Interviewer: The target is the bacterial plasmid maintenance system killer protein: MEVQYEHKKLKKLCTDEREMKKKRSDIAGKLRLRIKALETAKSVGELSTHDPLGEWHQLSADRDGQWAGKLSGNYRLVIRPHDATEPWNSVTVTVIEIDDYH

The starting antibody Fv, with each chain numbered sequentially, is: VH: QVQLVQSGAEVKKPGSSVKVSCKASGYNFATAYTHWVRQAPGQGLEWMGEIDGLLGDADYNQRFKGRVTITADESTSTAYMELSSLRSEDTAVYYCARPLPVKFIWYLIWGQGTLVTVSS VL: DIVMTQTPLSLSVTPGQPASISCRSSQSIRSSFGSIGIHWYLQKPGQSPQLLIYEVSKRFSGVPDRFSGSGSGTDFTLKISRVEAEDVGVYYCMQSMLVPTTFGQGTKLEIK

The two are predicted to dock like this:
């Protein structure tokens, strides 16, 4: 898929392995796998089959249209699919955050 | 057929360690987490930790305070759980479990369990 | 840690009668991800636990439709519309939202 980033620092963290290992060594291995899955999958709907360790899932109505992939511990990679009507058919996504739920 | 086969029952003394094995078959070990859960006699289920079958990265329940070590050997499709500084309250059946990699289904496949008895 | 509290801890039911099991979490299970990681397992005597209901209300493949789950926030319920003899065992709720994953204490279902 085409992968966009919400802001410049997030893009650097997710695409530069040296930055990833320097700043987030705790999640670097899994973050690299999640990002590679986003780049190589044809659509959002293929993520669960393409990257089963990501445990990709759609978030609830207050975050409607967003999806999350599993990182280490309680960290998650949050994406926004670009097709608001049928998010699973999206071929372009925006990585919006790495969420630390505790 | 997906199967998880665990090592046999063990009797241990307080202060020693135990290492339980969990061999996976019928599934690609690198596509799933392996979880460890224990059940003391007549008690409920307690999650101990999980390991990523691809990277070998483990996450632990902090209540074990570094006494648990979870490892994996992808080449043999085997996960291991080692519990050190054993106490009598560590007497339990220890299970490995594996979710299917399809969406959000948890603990679908369980090993047969391994009884660990800690007694003087 | 999220504490899962089940009530009742024991239930004795005449075959054909309904049963209801409550699970309460110490905090909301919807997190910033919006995931609803609440699941129900049955452990039959001498067996490993088996999945009944996942993500609050979804029946796992092969689970009879007399089993249903509901709930939100901190309150979740498993219902059995008509209890059968094969339903005996211990029922556990589990949250998978946060590490450590935690279980309720279990509810033992017996047939009268």
């Amino acid at each position: 898929m085409e992968v966009q980033y919400e802001h410049k620092k997030l893009k650097k963290l997710c695409t530069d392995e040296r930055e990833m290992k320097k700043k987030r060594s705790d999640i670097a291995g899994k973050l690299r796998l999640r990002i590679k899955a986003l780049e190589t999958a044809k659509s959002v709907g293929e993520l669960s089959t393409h990257d089963p360790l990501g445990e990709w899932h759609q978030l609830s109505a207050d975050r409607d249209g967003q999806w999350a992939g599993k990182l280490s511990g309680n960290y998650r990679l949050v994406i926004r699919p670009h097709d608001a009507t049928e998010p699973w058919n999206s071929v372009t996504v925006t990585v919006i955050e790495i969420d630390d739920y505790h | 057929q997906v199967q998880l086969v665990q090592s046999g029952a063990e009797v241990k003394k307080p202060g020693s360690s135990v290492k339980v094995s969990c061999k996976a078959s019928g599934y690609n070990f690198a596509t799933a987490y392996t979880h460890w859960v224990r059940q003391a006699p007549g008690q409920g289920l307690e999650w101990m930790g999980e390991i990523d079958g691809l990277l070998g990265d483990a996450d632990y329940n902090q209540r074990f305070k570094g006494r648990v070590t979870i490892t994996a050997d992808e080449s043999t499709s085997t996960a291991y759980m080692e519990l050190s500084s054993l106490r009598s309250e560590d007497t339990a059946v220890y299970y490995c479990a594996r979710p299917l990699p399809v969406k959000f289904i948890w603990y679908l496949i369980w090993g047969q369990g391994t009884l660990v008895t800690v007694s003087s | 840690d999220i504490v899962m509290t089940q009530t009742p801890l024991s239930l004795s039911v005449t075959p054909g009668q309904p049963a209801s099991i409550s699970c309460r979490s110490s905090q909301s299970i919807r997190s910033s991800f919006g995931s609803i990681g609440i699941h129900w397992y049955l452990q039959k005597p001498g067996q490993s636990p088996q999945l009944l209901i996942y993500e609050v209300s979804k029946r796992f493949s092969g689970v009879p439709d007399r089993f249903s789950g509901s709930g939100s926030g901190t309150d979740f319920t498993l219902k059995i519309s008509r209890v059968e003899a094969e339903d005996v065992g211990v029922y556990y709720c589990m949250q998978s939202m946060l590490v450590p994953t935690t279980f309720g204490q279990g509810t033992k279902l017996e047939i009268k």

All structures and outcomes here are computed predictions, untested by experiment.

What happens in the first round, with light Ser32→Glu?

Designer: It is predicted to bind far worse, so the starting design remains the incumbent. The serine only grazes target Leu59, and the variant cannot be placed reliably. A negative charge may be unwelcome near target Asp99.

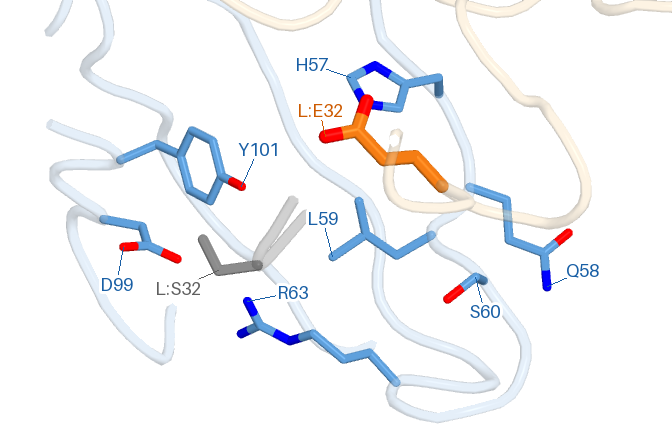
Light Ser32→Glu is overlaid on the earlier pose near target Leu59, Ser60 and Asp99, with the old side chain gray, the new one orange and target residues blue. Here and below, any dashes link polar atoms that lie close in one sampled model; the description keeps to bonds found in a majority of the models.

Interviewer: What about heavy Asp52→Ser/Leu55→Phe with light Ser32→Ile?

Designer: Predicted binding is far worse. In the incumbent, heavy Asp52 rests against target Lys30, and heavy Leu55 covers the target's helical Gly29, Lys30 and Leu33. A rigid ring might fit poorly there, but the variant has no dependable pose, and no single substitution can be blamed.

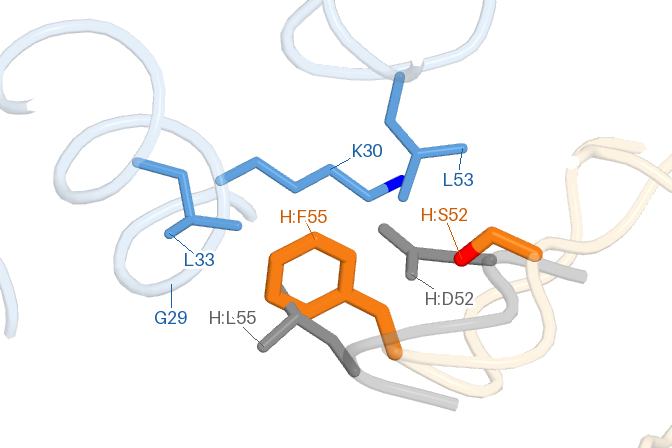
Heavy Asp52→Ser/Leu55→Phe is shown beside target Gly29, Lys30, Leu33 and Leu53.

Interviewer: And light Ile36→Ser, in CDR-L1?

Designer: This variant is predicted to bind better and becomes the incumbent. Isoleucine makes no consistent contact, while serine brushes target His57. Elsewhere, heavy Tyr33 gains a hydrogen bond to target Lys30, heavy Asp52 meets target Leu53, and heavy Phe104 reaches target Ser48. The smaller side chain may let the whole antibody settle differently.

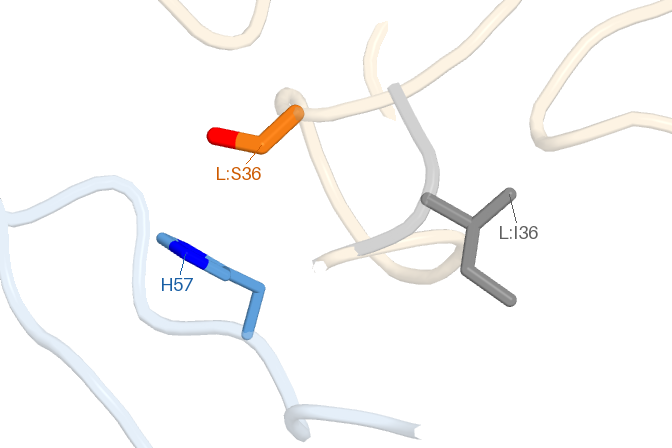
Light Ile36→Ser appears near target His57, with the old binder overlaid on the new pose.

Interviewer: How does light Val99→Asp fare?

Designer: It is predicted to bind far worse and is dropped. This CDR-L3 valine hydrogen-bonds through its backbone to target Asn74. The variant yields no trustworthy pose, though the cost of drawing a charge out of water is a possible explanation.

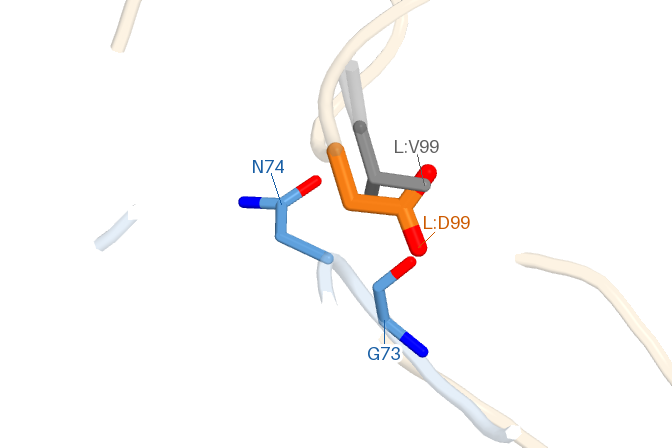
Light Val99→Asp is shown with target Gly73 and Asn74.

Interviewer: What comes of heavy Ala30→Thr/Thr31→Ser with light Ser36→Ile?

Designer: Predicted binding is about the same, so the incumbent keeps light Ser36. Heavy position 30 still skims target Leu53, and heavy 31 still lies against target Pro52. The restored isoleucine contacts target His57, and the backbone of light Ser31 gains a hydrogen bond to target Ser60. Serine's advantage at light 36 may depend on context, or the heavy substitutions may offset its loss.

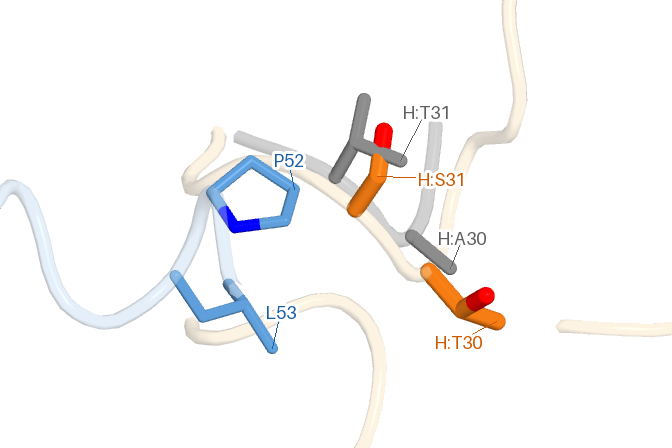
Heavy Ala30→Thr/Thr31→Ser sits beside target Pro52 and Leu53.

Interviewer: What about heavy Glu50→Arg/Phe104→Trp with light Ser36→Tyr?

Designer: The combination is predicted to bind far worse. Heavy Glu50 forms a salt bridge with target Lys70, which arginine would be expected to repel. Heavy Phe104, nestled against target Gly45, Ser48, Trp56 and Trp67, also grows, as does light position 36. With no reliable pose, charge and crowding both remain plausible causes.

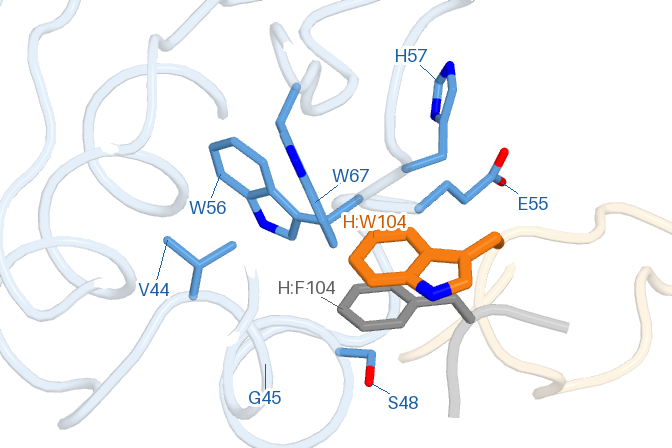
Heavy Phe104→Trp is shown among target Gly45, Ser48, Trp56 and Trp67.

Interviewer: And heavy Phe104→Pro alone?

Designer: Predicted binding is essentially unchanged, and phenylalanine stays. Proline gives up the ring's contacts in CDR-H3. Heavy Tyr33 shifts its hydrogen bond from target Lys30 to the backbone of target Leu53, heavy Asp52 leaves that leucine, and heavy Asp59 gains a salt bridge to target Lys30. The aromatic contacts appear dispensable or replaceable.

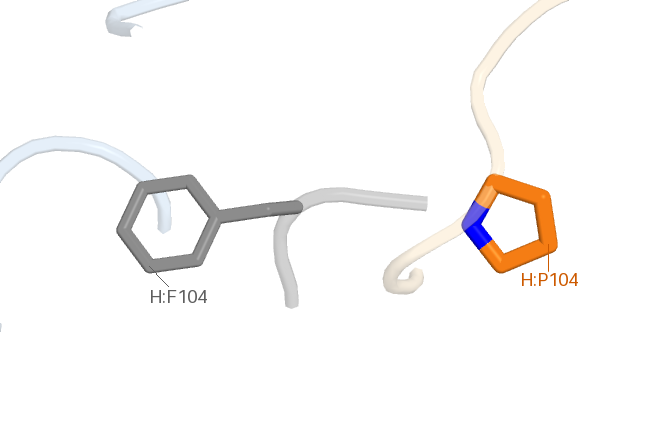
Heavy Phe104→Pro is shown with the old binder overlaid on the new pose and no target residue close enough to draw.

Interviewer: What does light Leu98→Ile do?

Designer: It is predicted to bind better and joins light Ser36 in the incumbent. Leucine touches target Asn74 and Tyr101, whereas isoleucine keeps only Tyr101. Branching nearer the backbone may suit CDR-L3, but the contacts do not explain the gain.

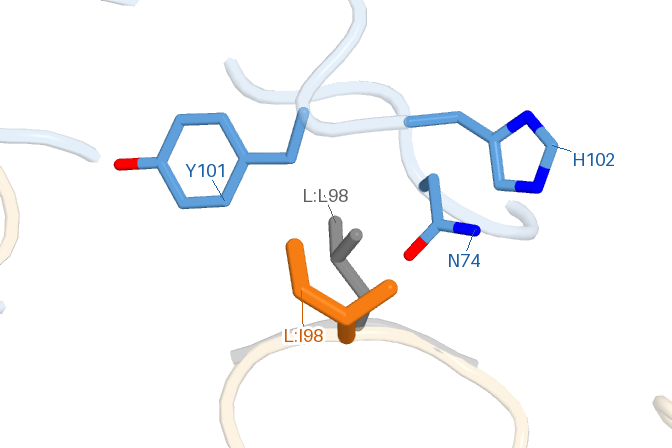
Light Leu98→Ile appears with target Asn74, Tyr101 and His102.

Interviewer: How about light Ser31→Arg/Ser32→Ile/Val99→Asp?

Designer: That set is predicted to bind far worse. Light position 31 loses its backbone hydrogen bond to target Ser60 and merely brushes target Asp62. Light 32 trades target Arg63 for hydrogen bonding to Ser60 and contact with Tyr101. Light Asp99 is a suspect, given its result alone, yet it keeps the backbone bond to target Asn74, so any penalty more likely comes from its side chain.

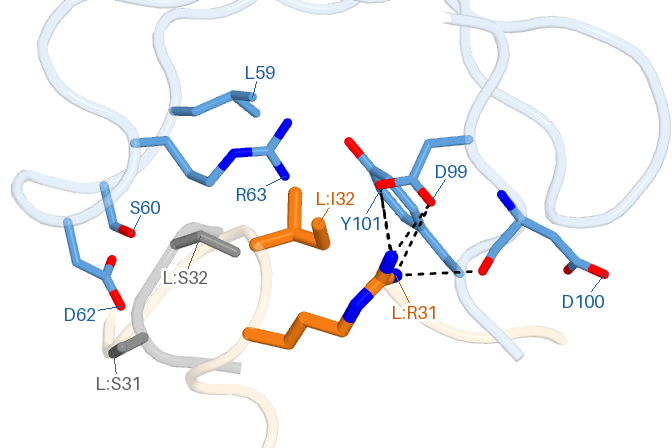
Light Ser31→Arg/Ser32→Ile is shown near target Ser60, Asp62, Arg63 and Tyr101.

Interviewer: What happens with light Ser32→Asp?

Designer: Predicted binding is worse, so serine stays. Aspartate keeps the contact with target Arg63 and adds a backbone hydrogen bond to target Ser60, while heavy Trp106 gains contacts with target Pro52 and Trp56. Those additions do not explain the decline. Both acids fare poorly here, which suggests repulsion from target Asp62 or Asp99.

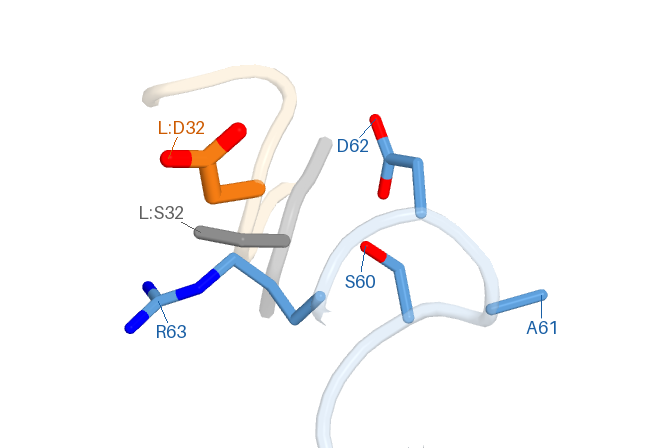
Light Ser32→Asp lies beside target Ser60, Ala61, Asp62 and Arg63.

Interviewer: And heavy Phe104→Gln with light Phe33→Asn/Val99→Ser?

Designer: Together they are predicted to bind worse. Heavy Gln104 exchanges the ring's contacts for target His57, and light Ser99 preserves the backbone bond to target Asn74. Light position 33 leaves target Tyr101 and only grazes target Gln58. Losing that hydrophobic contact may matter, although this round does not isolate it.

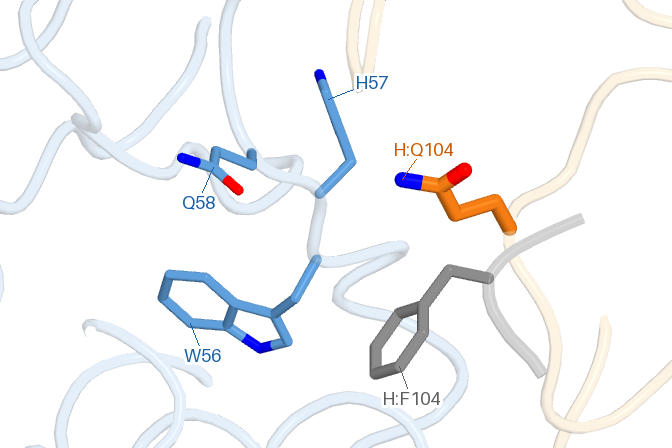
Heavy Phe104→Gln appears near target Trp56, His57 and Gln58, with the old binder overlaid on the new pose.

Interviewer: What about heavy Thr31→Gln/Pro101→Val with light Phe33→Ile?

Designer: This variant is predicted to bind better, and all three substitutions enter the incumbent. Heavy Gln31 stays against target Pro52, and heavy Val101 reaches target Glu55, where proline has no lasting contact. Light Ile33 retains target Tyr101, while light Arg30 gains a hydrogen bond to the backbone of target Asp100. Added packing with the old contacts preserved could explain it, but the credit belongs to the set.

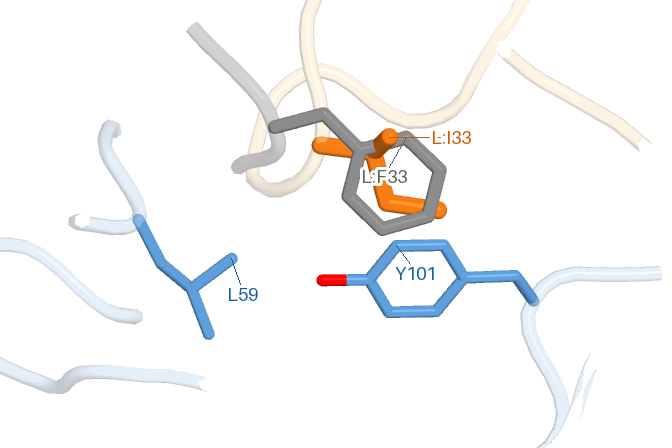
Light Phe33→Ile is shown with target Leu59 and Tyr101.

Interviewer: How does heavy Glu50→Lys/Asp52→Thr/Val101→Pro compare?

Designer: It is predicted to bind far worse, and no credible pose emerges. The replaced residues contact target Lys70, Leu53 and Glu55, respectively. Again a positive charge replaces the partner of target Lys70, which suggests that the salt bridge matters, though neither reversal occurs alone.

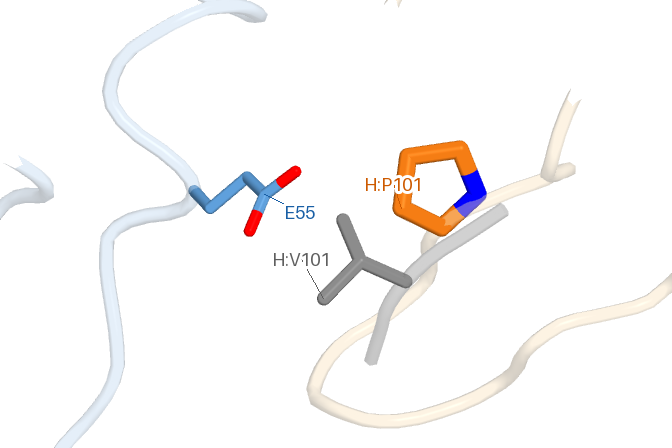
Heavy Val101→Pro is overlaid on the earlier pose beside target Glu55.

Interviewer: What does heavy Asp57→Lys do in CDR-H2?

Designer: Predicted binding gets worse. Aspartate sits at the fringe of target Gly29 and Lys30, while lysine presses against Lys30. The closer contact brings like charges together, which probably costs more than the packing returns.

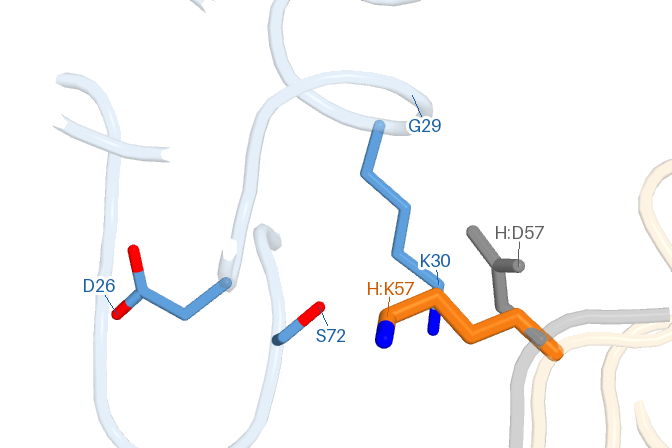
Heavy Asp57→Lys is shown near target Asp26, Gly29, Lys30 and Ser72.

Interviewer: And heavy Asp57→Trp?

Designer: It is predicted to bind about as well as the incumbent, which stays. Tryptophan covers target Gly29 and Lys30, but heavy Leu55 loses those same contacts, apparently an even trade. This position seems to tolerate bulk and need no acid, supporting charge as lysine's problem.

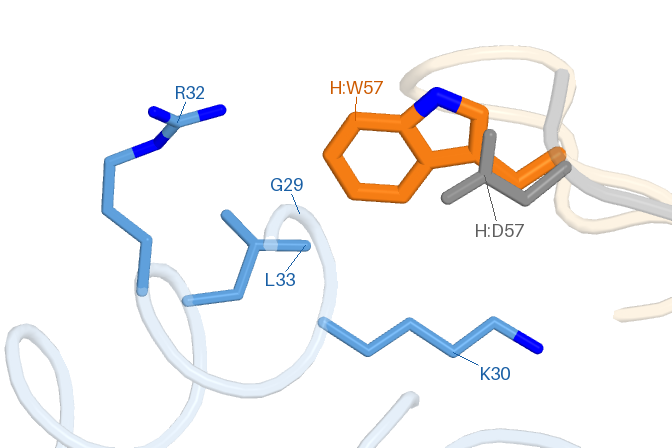
Heavy Asp57→Trp appears beside target Gly29, Lys30, Arg32 and Leu33.

Interviewer: What comes of light Ile33→Tyr?

Designer: Tyrosine makes predicted binding far worse. It keeps target Tyr101, adds target Leu59 and Arg76, and hydrogen-bonds to target Asp99. However, light Arg30 loses its salt bridge to that aspartate and its bond to the backbone of target Asp100. Since earlier incumbents carry phenylalanine here, the trouble may be the hydroxyl competing with the arginine.

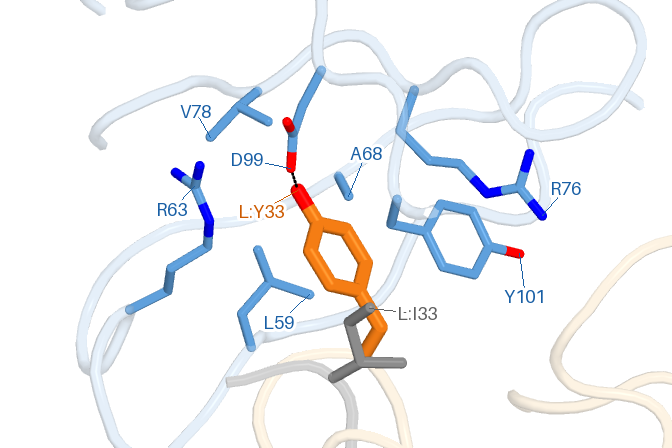
Light Ile33→Tyr is shown among target Leu59, Arg76, Asp99 and Tyr101.

Interviewer: How about heavy Leu55→Tyr?

Designer: It is predicted to bind far worse, so leucine stays. Leucine spans target Gly29, Lys30 and Leu33, whereas tyrosine holds only Leu33, and heavy Leu54 loses its contact with that residue. A large ring seems to fit this helix poorly, consistent with the earlier combination containing heavy Phe55.

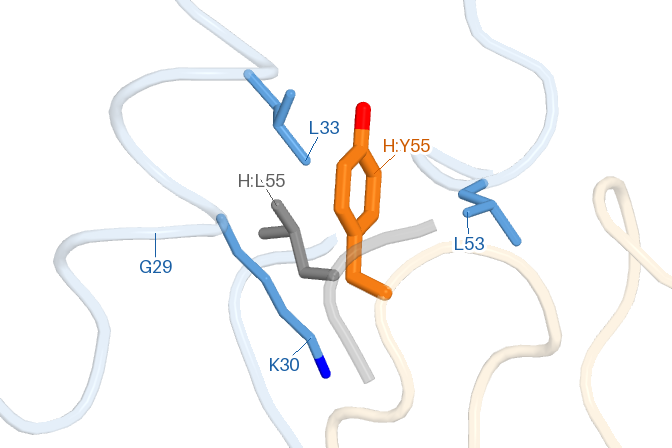
Heavy Leu55→Tyr sits near target Gly29, Lys30, Leu33 and Leu53.

Interviewer: Which design is best overall?

Designer: The one carrying heavy Thr31→Gln/Pro101→Val and light Phe33→Ile/Ile36→Ser/Leu98→Ile, which is predicted to bind far better than the start. Its sequence is: VH: QVQLVQSGAEVKKPGSSVKVSCKASGYNFAQAYTHWVRQAPGQGLEWMGEIDGLLGDADYNQRFKGRVTITADESTSTAYMELSSLRSEDTAVYYCARPLVVKFIWYLIWGQGTLVTVSS VL: DIVMTQTPLSLSVTPGQPASISCRSSQSIRSSIGSSGIHWYLQKPGQSPQLLIYEVSKRFSGVPDRFSGSGSGTDFTLKISRVEAEDVGVYYCMQSMIVPTTFGQGTKLEIK

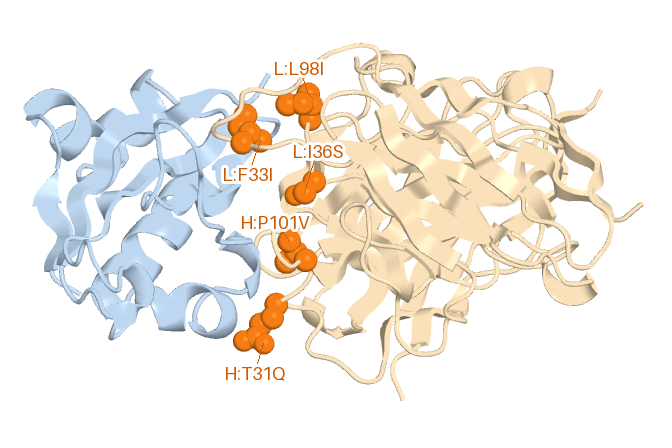
The whole final complex shows the target in pale blue, the binder in pale orange and the side chains that differ from the start as orange spheres.

Interviewer: What does this target want from a binder?

Designer: On the heavy chain, the predictions favor leucines at 54 and 55 against the target's helical surface around Leu33, with Tyr33 bonding to the backbone of target Leu53. Acids at heavy 50 and 59 pair with target Lys70 and Lys30, while heavy Gln31 and Val101 rest on target Pro52 and Glu55.

On the light chain, they favor isoleucines at 33 and 98 against target Tyr101, valine at 99 beside target Gly73 and Asn74, and small serines at 32 and 36. Light Arg30 should stay free to pair with target Asp99.

They disfavor acids at light 32 and 99, tyrosine at light 33 or heavy 55, and positive charge at heavy 57 and probably heavy 50. Extra contacts appear to offer little when they displace a neighbor or bring like charges together.